Researcher: The target is a chalcone isomerase domain-containing protein from Chryseobacterium.

Target sequence: MKNVFMLALIFCASFCFAQKEDLKKTIKEESIGGSLDFTKTIEEKYSSAPFIRFGDILYNKKDFAILFWGAKVKHLGIESLDEAIKLWEEIHKKKLTKSENKALKTGFETKFE

Starting minibinder: DEEERELILYEVEGPDGRKYYLPIIVPKGEPPTKEKLKRALERLRSFFSPEEYEEIKRGIERQ

Here is the predicted structure of the unmutated complex.
């Protein structure tokens, strides 16, 4: 029965890898101009506010869109902040600024109901 | 089942006629209950100004 157990472990590992790659592919496809691009949504929803307070911080609308992107990718199953950062920087072809990094971290780490 | 839930910005109209947005996790295709909305608002109490909190709370109670 050890051979059946080892085969099950190999199958589970392969399935998990495929699921994670599919998730990353979806996030890459949808983050600019797609369902995970919150720039226009945040600008429209908060059109009358110059800044958005979230916790102890006032965010401009661009940074709040990054905050919500961080929250969404966490919800979708990205496992660590380091992965979310790498993914964001790969998608946008640039490094996060200090304020953008803080926004992403806050969104990724906030527990929502 | 992970695909049954999503994080959204739920729109609440306050008594002042303004629209407010509450981040909340909901089952796909189901509106949140009033009880769920109240819990989500209270969990994020510190993330809203006192004025926003009261308008959102009253908006939820009117639904």
């Amino acid at each position: 029965m050890k051979n059946v157990f080892m085969l099950a472990l190999i199958f589970c590992a392969s399935f998990c890898f495929a699921q994670k790659e599919d998730l990353k592919k979806t996030i890459k496809e949808e983050s600019i101009g797609g369902s995970l691009d919150f720039t226009k949504t945040i600008e429209e929803k908060y059109s009358s506010a110059p800044f958005i307070r979230f916790g102890d911080i006032l965010y401009n609308k661009k940074d709040f869109a990054i905050l919500f992107w961080g929250a969404k990718v966490k919800h979708l199953g990205i496992e660590s902040l380091d992965e979310a950062i790498k993914l964001w920087e790969e998608i946008h072809k640039k490094k996060l600024t200090k304020s953008e990094n803080k926004a992403l971290k806050t969104g990724f780490e906030t527990k929502f109901e | 089942d992970e695909e049954e839930r999503e994080l959204i910005l739920y729109e609440v109209e306050g008594p002042d006629g303004r629209k407010y947005y509450l981040p909340i996790i909901v089952p796909k295709g189901e509106p949140p209950t009033k009880e769920k909305l109240k819990r989500a608002l209270e969990r994020l109490r510190s993330f809203f100004s006192p004025e926003e909190y009261e308008e959102i709370k009253r908006g939820i109670e009117r639904q």

Modeller: Every structure here, and every verdict on whether an edit strengthens, weakens or preserves binding, is computed rather than measured.

Researcher: What does E6D do in the binder's first strand?

Modeller: It is predicted to improve binding. Glu6 only grazes the target's His75, whereas Asp6 forms a salt bridge with the target's Lys72. The charge is unchanged, so the shorter side chain probably places it better. The edit joins the parent sequence, the best design so far, on which each new trial builds.

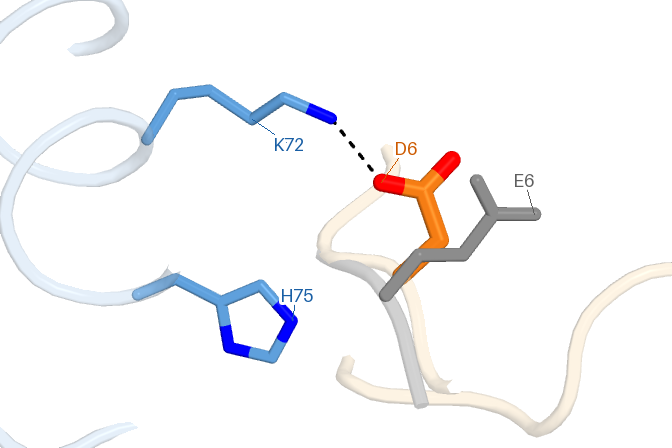
E6D beside target Lys72 and His75, with the old side chain gray, the new one orange and target residues blue. Here and below, any dashes link polar atoms that lie close in one sampled model; the description keeps to bonds found in a majority of the models.

Researcher: And I25Y, in the second strand?

Modeller: That ranks far lower. Ile25 rests against the target's His75, Phe112 and Glu113, and its backbone hydrogen-bonds to that of Glu113. With tyrosine, the binder cannot be placed reliably. The ring may be too bulky for this spot.

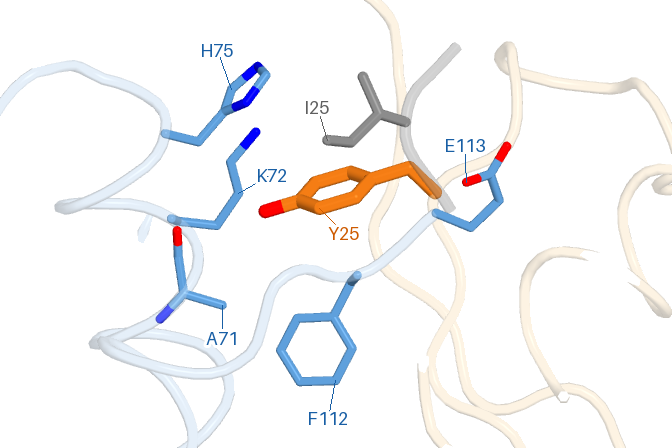
I25Y with target Ala71, Lys72, His75, Phe112 and Glu113.

Researcher: How does Y21M fare, on the same strand?

Modeller: It is predicted to impair binding. Tyr21 lies against the target's Lys45 and Tyr46 and hydrogen-bonds to the Lys45 backbone. Met21 still touches both and makes a backbone hydrogen bond with Tyr46, but the bond to Lys45 goes. Elsewhere, the binder's Leu9 moves from target Lys45 to Ile42, and target Glu113 loses its bonds to binder Ile25 and Lys36 while pairing with Arg5. Tyrosine's rigid ring and hydroxyl may help hold the binder in position.

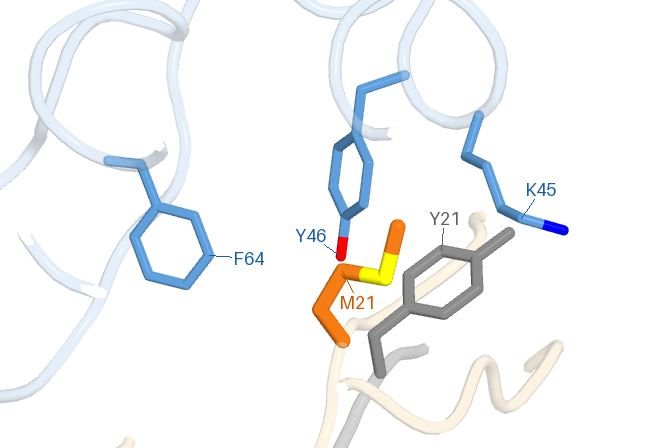
Y21M near target Lys45, Tyr46 and Phe64.

Researcher: What about L9V, in the first strand?

Modeller: The prediction is strongly deleterious. Leu9 contacts the target's Lys45 and Phe68, and with valine no dependable complex emerges. Valine is also hydrophobic, but it is shorter and may not reach that surface.

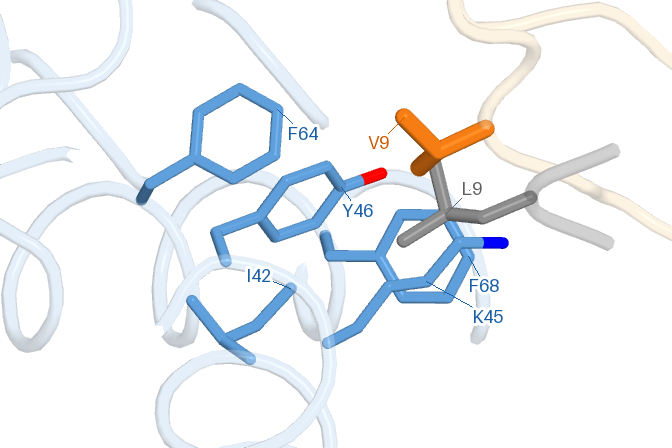
L9V among target Ile42, Lys45, Tyr46, Phe64 and Phe68.

Researcher: What happens with I24P?

Modeller: It ranks far lower. Ile24 only brushes the target's Glu113, yet proline leaves the binding arrangement uncertain. Proline lacks an amide hydrogen and restricts the backbone, so it probably distorts the second strand, which presents the binder's Tyr21, Pro23 and Ile25 to the target.

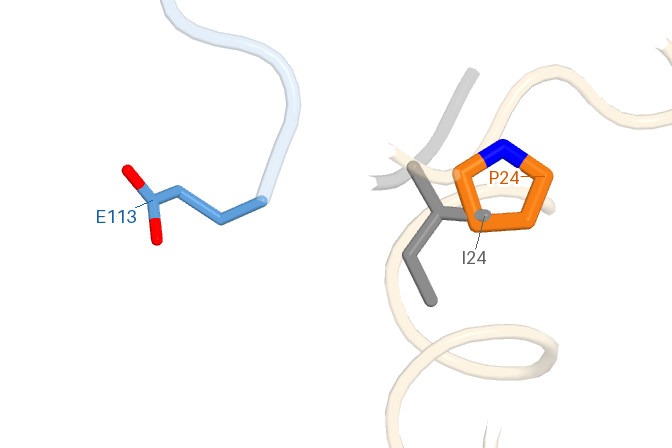
I24P next to target Glu113.

Researcher: And I25V?

Modeller: This edit is predicted to be beneficial. Val25 keeps the contacts with target His75 and Glu113, though not the Phe112 contact or the backbone hydrogen bond. Glu113 exchanges its salt bridges with binder Lys36 and Arg43 for one with Arg5, and Arg43 leaves Phe112. These changes don't readily explain the gain, but together with the tyrosine result they suggest that a compact side chain suits this position. Val25 is carried forward.

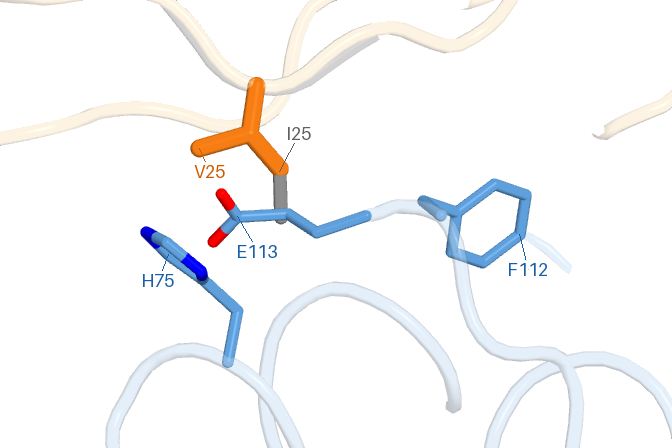
I25V with target His75, Phe112 and Glu113.

Researcher: How does S49T compare, in the loop after the binder's first helix?

Modeller: It ranks lower than the parent sequence. Serine and threonine both touch the target's Arg53, and the binder's Val25 even gains contact with target Phe112. The contacts offer no clear reason for the decline.

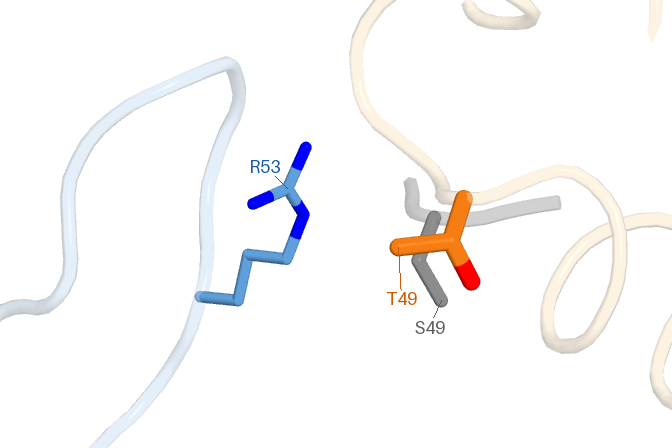
S49T beside target Arg53.

Researcher: What does F47R do, within that helix?

Modeller: It is predicted to impair binding severely. Phe47 sits against the target's Phe54, Gly55 and Thr110, with a hydrogen bond between its backbone and that of Gly55. Arg47 retains all this except the Thr110 contact. Target Glu113 also switches its salt bridge from binder Arg5 to Arg43, and Val25 reaches target Phe112. Losing the ring's packing may matter in this sequence, but the contacts hardly account for so large a drop.

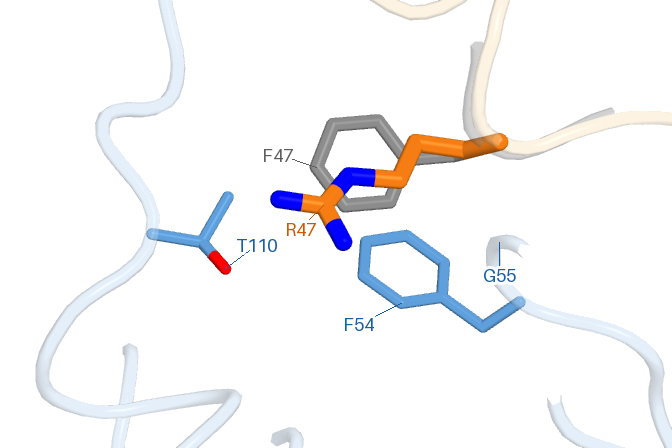
F47R with target Phe54, Gly55 and Thr110.

Researcher: What if F47R and S49T are combined with E55M, in the binder's second helix?

Modeller: Together they rank higher, and all three enter the parent sequence. Arg47 again keeps the contacts with target Phe54 and Gly55, Thr49 only skims target Arg53, and neither Glu55 nor Met55 touches the target consistently. The binder's Val25 regains target Phe112 and the backbone bond to Glu113, while binder Arg39 meets Glu113 and Arg5 loses its salt bridge there.

Methionine might steady the helix, but E55M is never tried alone, so the gain belongs to the combination. Edits that rank lower separately can behave differently in company.

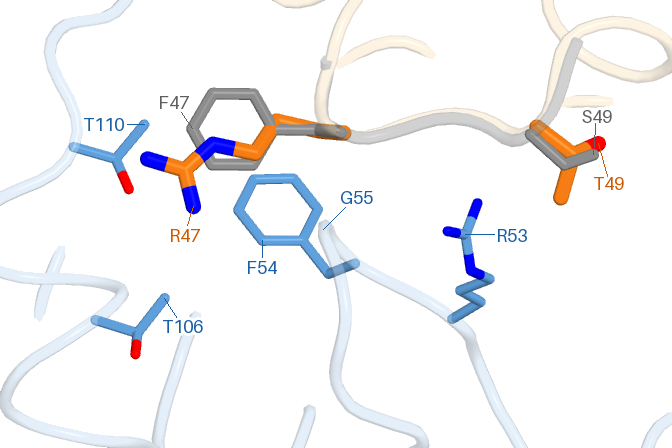
F47R and S49T with target Arg53, Phe54, Gly55, Thr106 and Thr110.

Researcher: And R43N, in the first helix?

Modeller: Binding is predicted to improve. Arg43 touches the target's Glu113 and forms a salt bridge with it. Asn43 keeps the contact but replaces the bridge with a hydrogen bond to the backbone of target Lys111, while the binder's Arg39 leaves Glu113. A short amide bonded to the backbone may be worth more than an exposed charge pair between flexible side chains. Asn43 is kept.

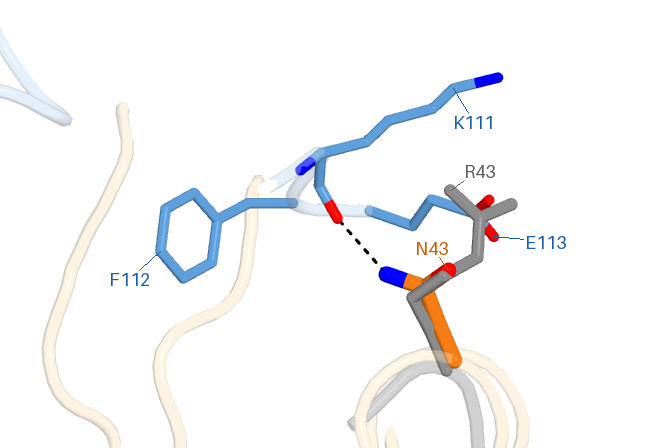
R43N near target Lys111, Phe112 and Glu113.

Researcher: What is the outcome for Y21T?

Modeller: It ranks far lower. Thr21 touches and hydrogen-bonds to the target's Tyr46, but loses both of Tyr21's interactions with target Lys45. The binder's Leu9 also leaves Lys45, as it does with Met21. Threonine seems too short to span both target residues, and neither replacement preserves the bond to the Lys45 backbone.

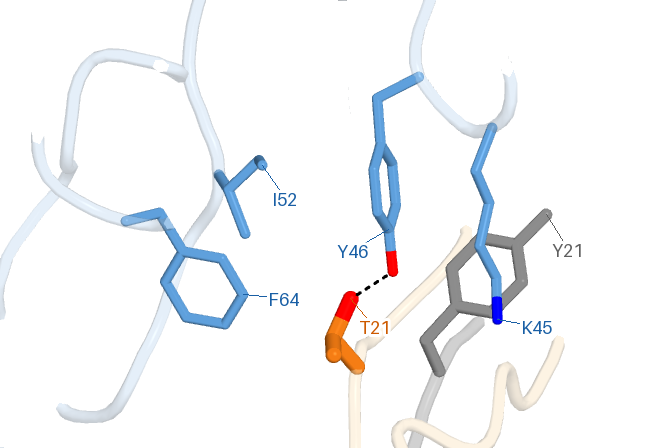
Y21T with target Lys45, Tyr46, Ile52 and Phe64.

Researcher: How about I8F, Y21Q and R47L together?

Modeller: That set is predicted to be highly deleterious. In the parent sequence, Ile8 grazes target Phe68, Tyr21 holds target Lys45 and Tyr46, and Arg47 now hydrogen-bonds to target Thr110 besides meeting Phe54 and Gly55. The variant has no trustworthy placement. Losing Tyr21 is a plausible cause given the earlier trials, but the three effects cannot be separated.

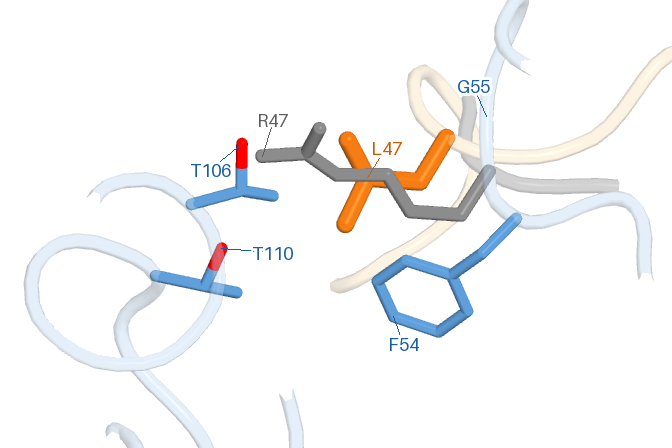
R47L with target Phe54, Gly55, Thr106 and Thr110.

Researcher: And I8V on its own?

Modeller: It is predicted to be neutral, and the parent sequence keeps Ile8. Both side chains make only glancing contact with the target's Phe68, so removing a methyl group probably changes little.

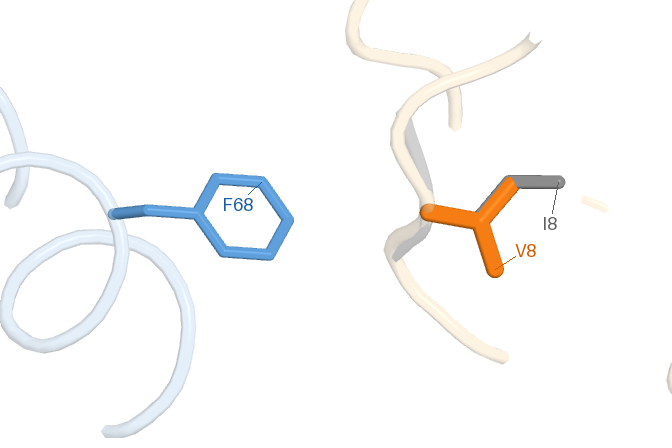
I8V beside target Phe68.

Researcher: What does L44Y do, in the first helix?

Modeller: The design ranks far lower. Leu44 nestles against the target's Phe112, and with tyrosine the model finds no convincing way to seat the binder. The larger ring and its polar hydroxyl may not fit a hydrophobic space that the binder's Leu7, Pro23 and Val25 also border.

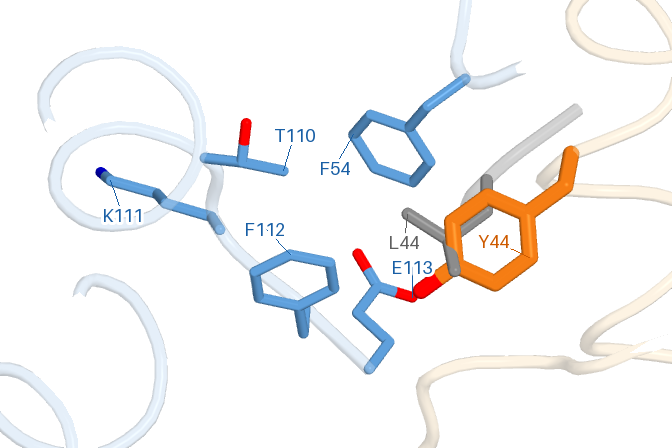
L44Y among target Phe54, Thr110, Lys111, Phe112 and Glu113.

Researcher: What about R47F, restoring the original residue?

Modeller: The reversal is predicted to impair binding. Both residues meet the target's Phe54 and Gly55 and keep the backbone bond to Gly55, but Phe47 merely touches target Thr110, where Arg47 makes a hydrogen bond. That bond is not seen when F47R is made alone, which may explain why the preference flips once the binder also carries Asn43, Thr49 and Met55.

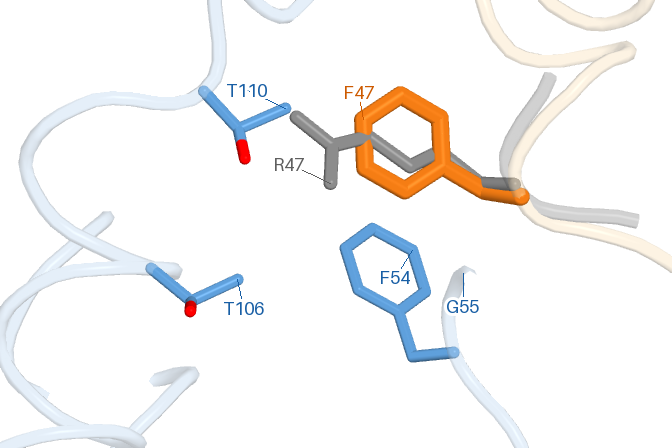
R47F with target Phe54, Gly55, Thr106 and Thr110.

Researcher: And L7F with Y21Q and L44Y?

Modeller: The combination ranks far lower. Leu7 normally lies among the target's Phe68, Ala71, Lys72, His75 and Phe112, with a backbone hydrogen bond to Lys72, while Tyr21 engages target Lys45 and Tyr46 and Leu44 meets Phe112. No reliable complex is predicted after the edits. L44Y alone is enough to cause that, so this trial says little about L7F or Y21Q individually.

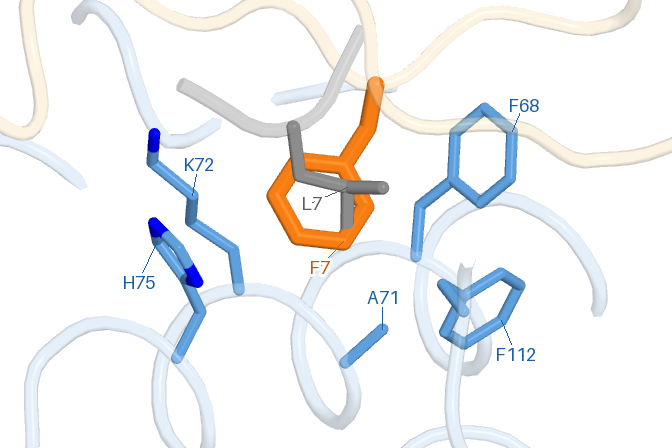
L7F among target Phe68, Ala71, Lys72, His75 and Phe112.

Researcher: Which design is best overall?

Modeller: The one carrying E6D, I25V, R43N, F47R, S49T and E55M. It ranks far higher than the starting design, and its interface is predicted with confidence.

Final sequence: DEEERDLILYEVEGPDGRKYYLPIVVPKGEPPTKEKLKRALENLRSRFTPEEYEMIKRGIERQ

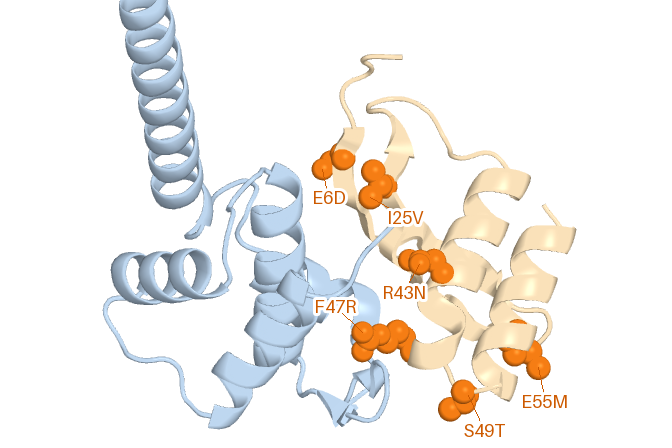
The whole final complex, with the target pale blue, the binder pale orange and side chains that differ from the start as orange spheres.

Researcher: What does this target want from a binder?

Modeller: The predictions favor aliphatic side chains of well-matched size against the target's Phe68, His75 and Phe112. The binder supplies Leu7, Leu9, Val25 and Leu44, together with Pro23, although Leu7 and Pro23 are never varied alone. At the target's Lys45 and Tyr46, they favor Tyr21, which combines broad packing with a hydrogen bond to the backbone.

Around that core they favor well-placed polar groups: binder Asp6 pairing with target Lys72, and binder Asn43 bonding to the backbone of target Lys111. The binder's Arg47, against target Phe54 and Gly55 and bonded to Thr110, is preferred only in sequences that also carry Thr49 and Met55.

The edits to avoid, on these predictions, are tyrosine at binder positions 25 or 44, shortening Leu9 to valine, replacing Tyr21, and putting proline at position 24, where even a residue with little target contact appears to matter through its backbone.